A tryptophan lies midway along the binding site on this target, a recombinase zinc beta ribbon domain-containing protein from Caulobacteraceae. The surface around it is mostly helical and mixes hydrophobic side chains with charged ones. The binder is a 68-residue minibinder.

Target sequence: MANAAGTATPDSLTDRCGTFVATDIRIRRLLMRWGDLESDAAKNYSWFKLTRREQLESAQGQEMARIDRELSRLFREREKLLKSLPQSVATDPTAIAAKIAAAAKAIDPEDHEEVHHLLSGATRDMAAMRCPGCNQPLVTEAWIGWSTRVDQGGRV

Starting binder sequence: MLREIYERLKSLGGKFDSDDEEDFYILANNLFRLEGQYEKYGPSPAIVQLIRKVLKKMEEVAKKIEAQ

The two are predicted to dock like this:
Amino acid sequence: MANAAGTATPDSLTDRCGTFVATDIRIRRLLMRWGDLESDAAKNYSWFKLTRREQLESAQGQEMARIDRELSRLFREREKLLKSLPQSVATDPTAIAAKIAAAAKAIDPEDHEEVHHLLSGATRDMAAMRCPGCNQPLVTEAWIGWSTRVDQGGRV
Amino acid sequence: MLREIYERLKSLGGKFDSDDEEDFYILANNLFRLEGQYEKYGPSPAIVQLIRKVLKKMEEVAKKIEAQ
């Protein structure tokens, strides 16, 4: 059996769906932070008059460049997951619910409002189900149920 | 129009008459970066929602600018 650290073991479908959802959240946080850094630089320096080299000499510019590199990596990872997840067969209820949760995160809720509600609702319904034989939760990964919660605001 | 305000502010070379003009110019530059990321990476909900949020905020600031 593969050991966790330092060994490449194929992630389960459920784990890859979770990675997709986490990637979306991190992209959003980094996009917001990049904008905050630019706003601070513009208000406290002559940011938009600086050359690229001059911008990179500042702490704000260096962090913004680091965020740009991380965003490039995250978007590439997101694209790979979007292409592979639909092709992966879910063989248990947790994997099915995870795919539906990922689908909800793949669409814009304001542009596809009713579809987003259907997907989020199906995820929530599955997260509430219990196995009739053992009365344990049908969906075993807590993040799936949490993915249906409405974001009350941005995280710092 | 938002573009007309932006072009006027761009022509000022960073010498804005108010905090609202500076805020608008900052928002416009954030929008251009988000639009570039949209073109490069495709329509993720994160990018699209932030573009809408920035556009809505630009409209609010534009109203303040034109009320002056």
């Amino acid at each position: 059996m593969a050991n966790a650290a330092g060994t490449a073991t194929p992630d389960s479908l459920t784990d890859r769906c979770g990675t997709f959802v986490a990637t979306d959240i991190r992209i959003r946080r980094l996009l917001m932070r990049w904008g905050d850094l630019e706003s601070d630089a513009a208000k406290n320096y002559s940011w938009f008059k600086l050359t690229r080299r001059e911008q990179l000499e500042s702490a704000q510019g260096q962090e913004m460049a680091r965020i740009d590199r991380e965003l490039s990596r995250l978007f590439r990872e997101r694209e790979k997951l979007l292409k592979s997840l639909p092709q992966s067969v879910a063989t248990d209820p947790t994997a099915i619910a995870a795919k539906i949760a990922a689908a909800a995160k793949a669409i814009d809720p304001e542009d596809h409002e009713e579809v987003h509600h259907l997907l989020s609702g199906a995820t929530r319904d599955m997260a509430a189900m219990r196995c009739p034989g053992c009365n344990q939760p049908l969906v075993t990964e807590a993040w799936i149920g949490w993915s249906t919660r409405v974001d009350q605001g941005g995280r710092v | 129009m938002l573009r007309e305000i932006y072009e006027r502010l761009k022509s000022l070379g960073g010498k804005f008459d108010s905090d609202d003009e500076e805020d608008f110019y900052i928002l416009a530059n954030n929008l251009f970066r988000l639009e570039g990321q949209y073109e490069k990476y495709g329509p993720s909900p994160a990018i699209v929602q932030l573009i809408r949020k920035v556009l809505k905020k630009m409209e609010e600031v534009a109203k303040k600018i034109e009320a002056q």

Every structure and binding effect described here is computed, not measured. Each candidate carries one substitution and is compared with the baseline, the best design up to that point.

## Candidate 1: N29I

Asn29, in the binder's second helix, rests against the target's Phe48. Changing it to isoleucine is strongly disfavored by the calculation. No reliable bound arrangement emerges, so the cause is uncertain, but a side chain that branches close to the backbone may fit poorly beside the ring.

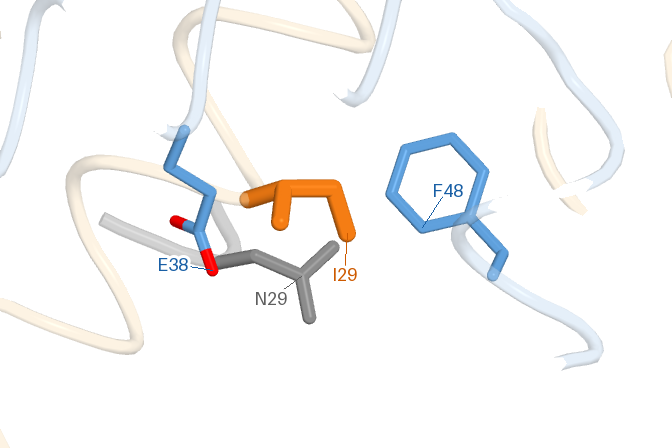
N29I near target Glu38 and Phe48, with the old side chain in gray, the new one in orange and target residues in blue. The close-ups each come from a single predicted structure, whose polar contacts are dashed; some don't hold up in repeat predictions, and the text doesn't count them.

## Candidate 2: R33W

Binder Arg33, also in helix 2, lies against target Trp34 and forms a salt bridge with target Asp68. Tryptophan here is predicted to be severely damaging. The binder cannot be placed with confidence, plausibly because the rigid, neutral ring gives up the charge pair and needs more room.

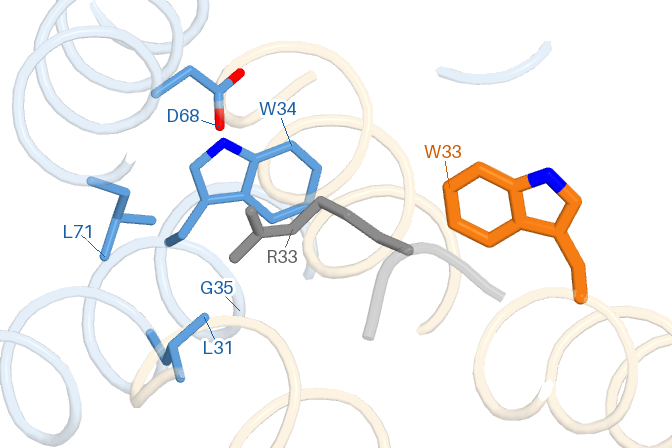
R33W overlaid on the baseline pose, with target Leu31, Trp34, Gly35, Asp68 and Leu71.

## Candidate 3: N29E

Glutamate takes the place of Asn29, the binder residue next to target Phe48. The calculation heavily disfavors it and yields no dependable complex. Since hydrophobic and acidic replacements fare alike, the position may need asparagine's compact, neutral amide.

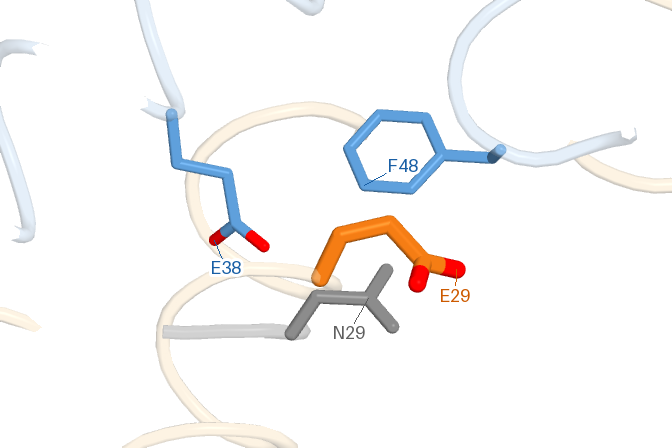
N29E beside target Glu38 and Phe48.

## Candidate 4: I47Q

Ile47, in the binder's third helix, makes hydrophobic contact with target Phe75. Glutamine is predicted to be very damaging, and the binding mode becomes uncertain. A polar amide is probably a poor substitute for hydrocarbon against this ring.

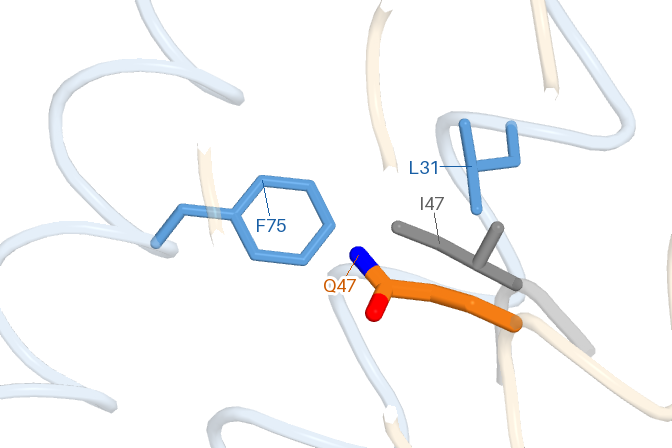
I47Q superimposed on the baseline pose, with target Leu31 and Phe75.

## Candidate 5: Q49R

Gln49 of binder helix 3 hydrogen-bonds to the target's Arg28 and leans on its Pro109. Arginine is disfavored by a wide margin. There is no trustworthy pose to inspect, though replacing a hydrogen-bond partner of Arg28 with a like charge would be expected to cause repulsion.

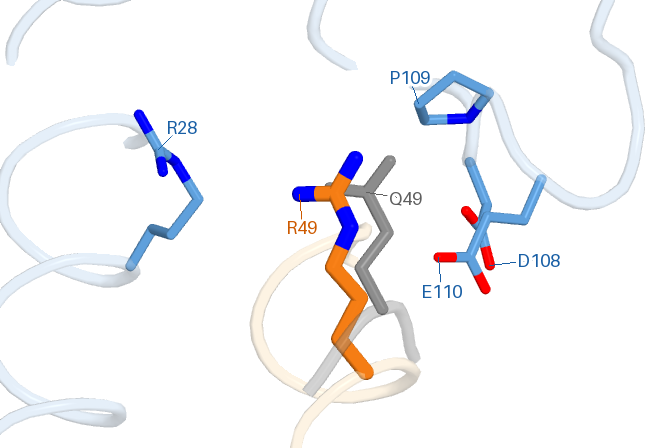
Q49R among target Arg28, Asp108, Pro109 and Glu110.

## Candidate 6: Q37L

Gln37 in binder helix 2 only grazes target Leu31, Asp68 and Leu71. Leucine is predicted to be advantageous, and Q37L enters the baseline. The new side chain just brushes target Leu31, while binder Tyr41 gains a hydrogen bond to target Ser72. Leucine may suit these partly hydrophobic surroundings and let the helix settle, although its own contacts explain little.

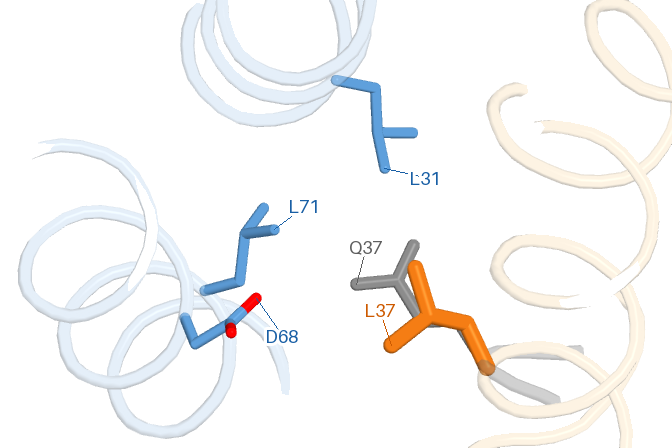
Q37L with target Leu31, Asp68 and Leu71.

## Candidate 7: G14D

Gly14 sits in a binder loop, in marginal contact with target Lys49. With aspartate there, the candidate is sharply disfavored by the calculation and has no well-defined pose. The loop may rely on glycine's backbone freedom more than it could profit from an acid near the lysine.

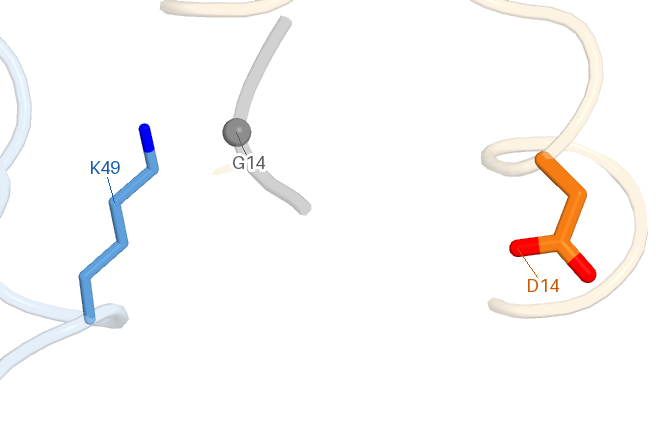
G14D laid over the baseline pose, near target Lys49.

## Candidate 8: R33A

Alanine shortens binder Arg33, which meets target Trp34 and pairs with target Asp68. The predicted damage is large, and the complex is left unresolved. Both a small and a bulky neutral residue do badly here, which suggests that arginine's charge and reach matter.

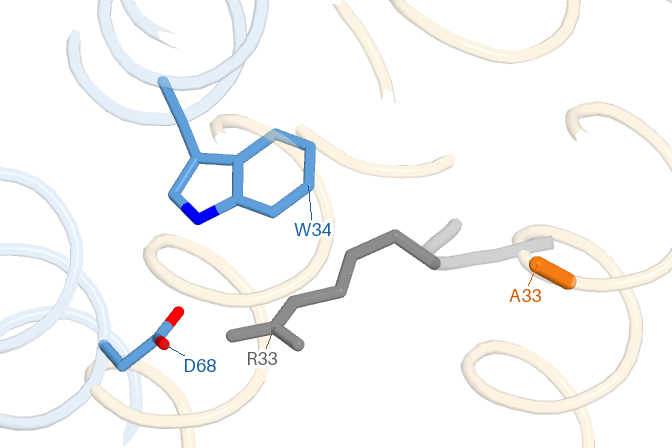
R33A mapped onto the baseline pose, with target Trp34 and Asp68.

## Candidate 9: D23Y

Asp23 in binder helix 2 forms a salt bridge with target Lys43. Tyrosine is strongly disfavored, with no convincing placement of the binder. Loss of the charge pair is a likely cause, and the ring's bulk may add to it.

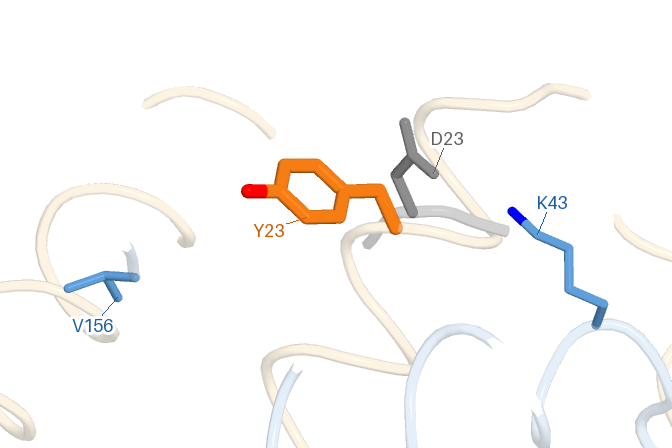
D23Y with target Lys43 and Val156.

## Candidate 10: L50F

Leu50 of binder helix 3 sits against target Leu31. Phenylalanine in its place is predicted to be highly damaging. Its contacts cannot be assigned reliably, but a broad, stiff ring may not fit where leucine does, even though both are hydrophobic.

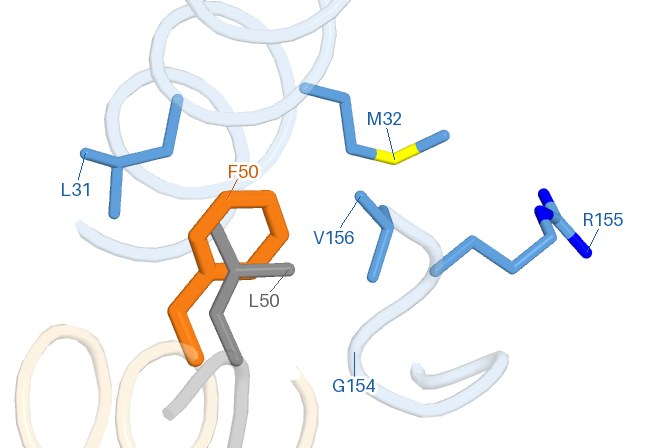
L50F with target Leu31, Met32, Gly154, Arg155 and Val156.

## Candidate 11: S44V

Ser44, in the loop between binder helices 2 and 3, lightly contacts target Phe75 and Arg78. The calculation strongly favors valine, so S44V joins Q37L in the baseline. Val44 nestles against both target residues, and this added nonpolar contact probably outweighs the loss of the hydrogen bond from binder Tyr41 to target Ser72.

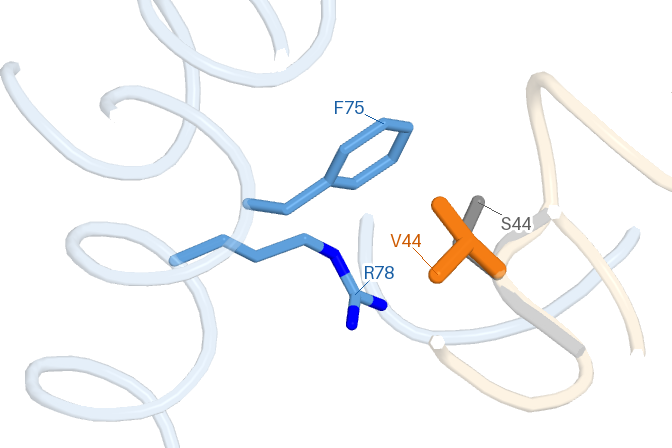
S44V next to target Phe75 and Arg78.

## Candidate 12: L34Y

The binder's Leu34, in helix 2, presses against target Leu31. Tyrosine is disfavored by the calculation. It keeps that contact and adds a hydrogen bond to the Leu31 backbone, but binder Leu50 loses its contact with target Met32. The larger ring may gain its bond at the expense of neighboring packing.

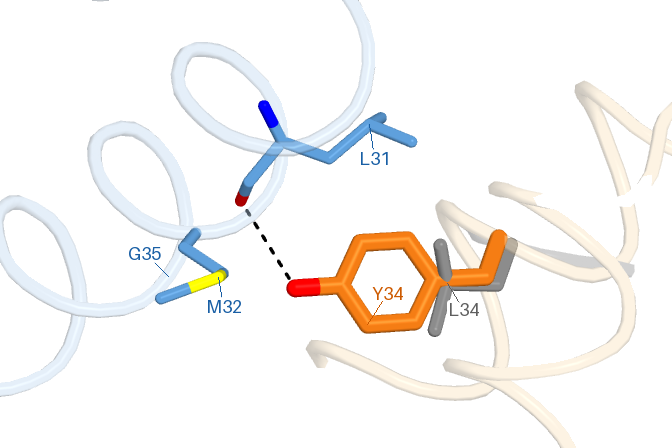
L34Y alongside target Leu31, Met32 and Gly35.

## Candidate 13: G13W

In the current baseline, binder loop residue Gly13 only skims target Lys49. Substituting tryptophan is predicted to do severe damage. The new side chain finds no consistent partner on the target, and it may distort a loop shape that glycine allows.

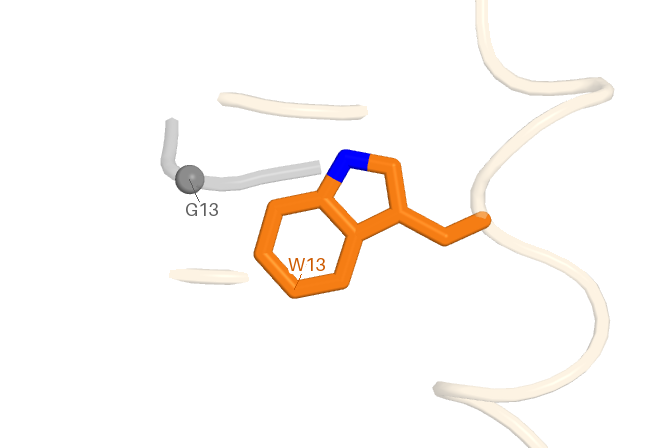
G13W with the baseline binder overlaid on the new pose and no target residue close enough to draw.

## Candidate 14: Y25F

Tyr25 in binder helix 2 lies against target Phe48, and phenylalanine removes only its hydroxyl. The substitution is predicted to be tolerated, with essentially no change, so the baseline keeps tyrosine. Phe25 makes the same contact, implying that the ring is the useful part.

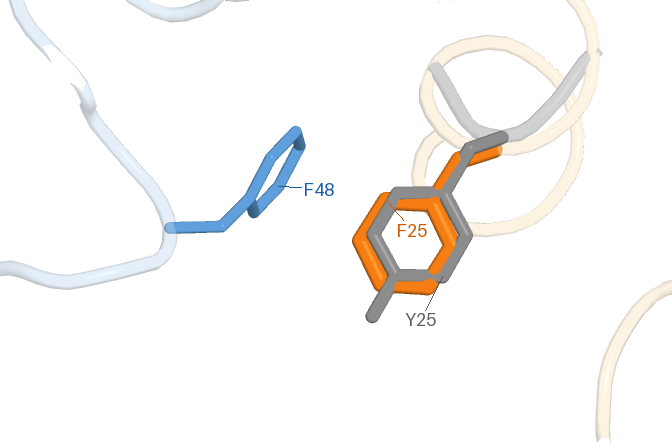
Y25F beside target Phe48.

## Candidate 15: N30D

Asn30 of binder helix 2 makes glancing contact with target Trp34, Gly35 and Glu38. Aspartate is heavily disfavored, leaving the bound geometry in doubt. Its shape is close to asparagine's, so a negative charge near Glu38 is the likely problem.

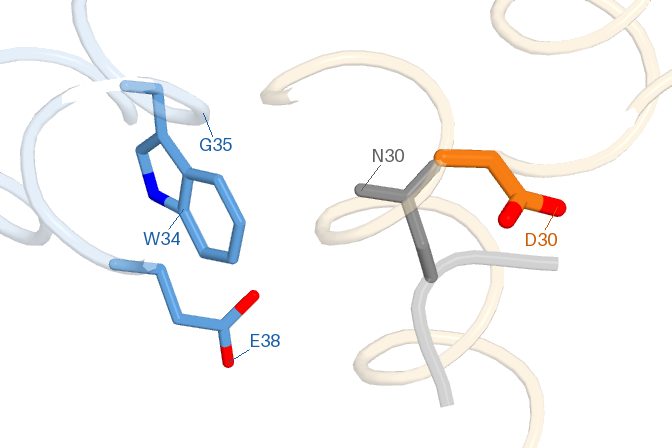
N30D near target Trp34, Gly35 and Glu38.

## Candidate 16: L50R

Arginine replaces binder Leu50, which in this baseline contacts target Leu31 and Met32. This candidate is favored by the calculation and becomes the baseline. Arg50 keeps both contacts, and binder Tyr41 regains its hydrogen bond to target Ser72. Arginine's flexible hydrocarbon stem may fit where phenylalanine's ring does not, though no new salt bridge appears and the contacts only partly explain the gain.

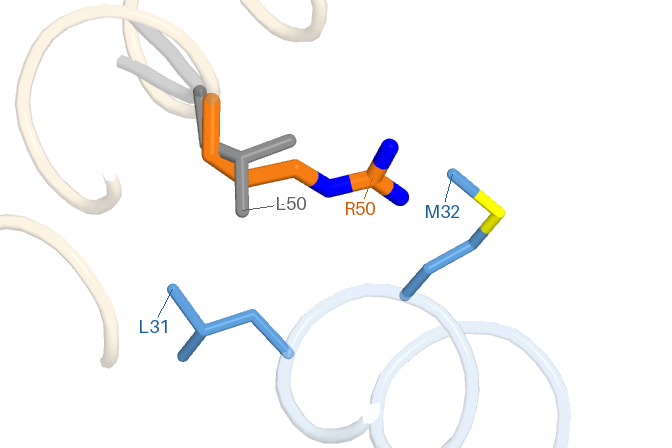
L50R with target Leu31 and Met32.

## The resulting design

The best design overall is Q37L/S44V/L50R, which the calculation favors by a large margin over the start and models with a confident interface.

Final binder sequence: MLREIYERLKSLGGKFDSDDEEDFYILANNLFRLEGLYEKYGPVPAIVQRIRKVLKKMEEVAKKIEAQ

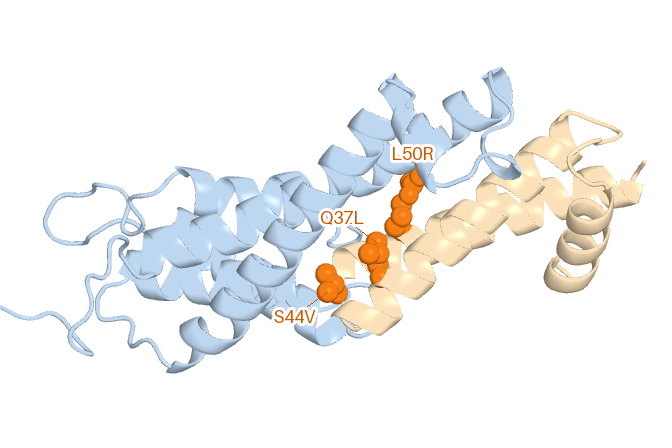
The whole final complex, with the target in pale blue, the binder in pale orange and the Q37L/S44V/L50R side chains as orange spheres.

## What this target wants from a binder

The predictions favor hydrophobic cover for target Phe75, supplied in the final design by binder Leu37, Tyr41, Val44 and Ile47. At positions 37, 44 and 47, an aliphatic side chain is preferred to the polar alternative tried. Near target Leu31, they favor flexible, nonaromatic residues: leucine at binder position 34 and arginine, ahead of leucine, at 50. Beside target Phe48, they favor asparagine at binder position 29 and accept either tyrosine or phenylalanine at 25.

The preferred polar residues complement their partners: binder Arg33 for target Asp68 and Trp34, binder Asp23 for target Lys43, and the neutral binder Gln49 for target Arg28. Binder Ile26, Pro45 and Ala46 add packing, and Arg52 forms salt bridges with target Asp108 and Glu110, although no candidate tests these positions.

The predictions argue against removing the charges at binder positions 23 and 33, placing acids at 29 or 30, isoleucine at 29 or arginine at 49, and putting aromatic rings at 34 or 50. They also favor keeping glycine at 13 and 14, in the loop whose backbone hydrogen-bonds to target Lys49 in the final model.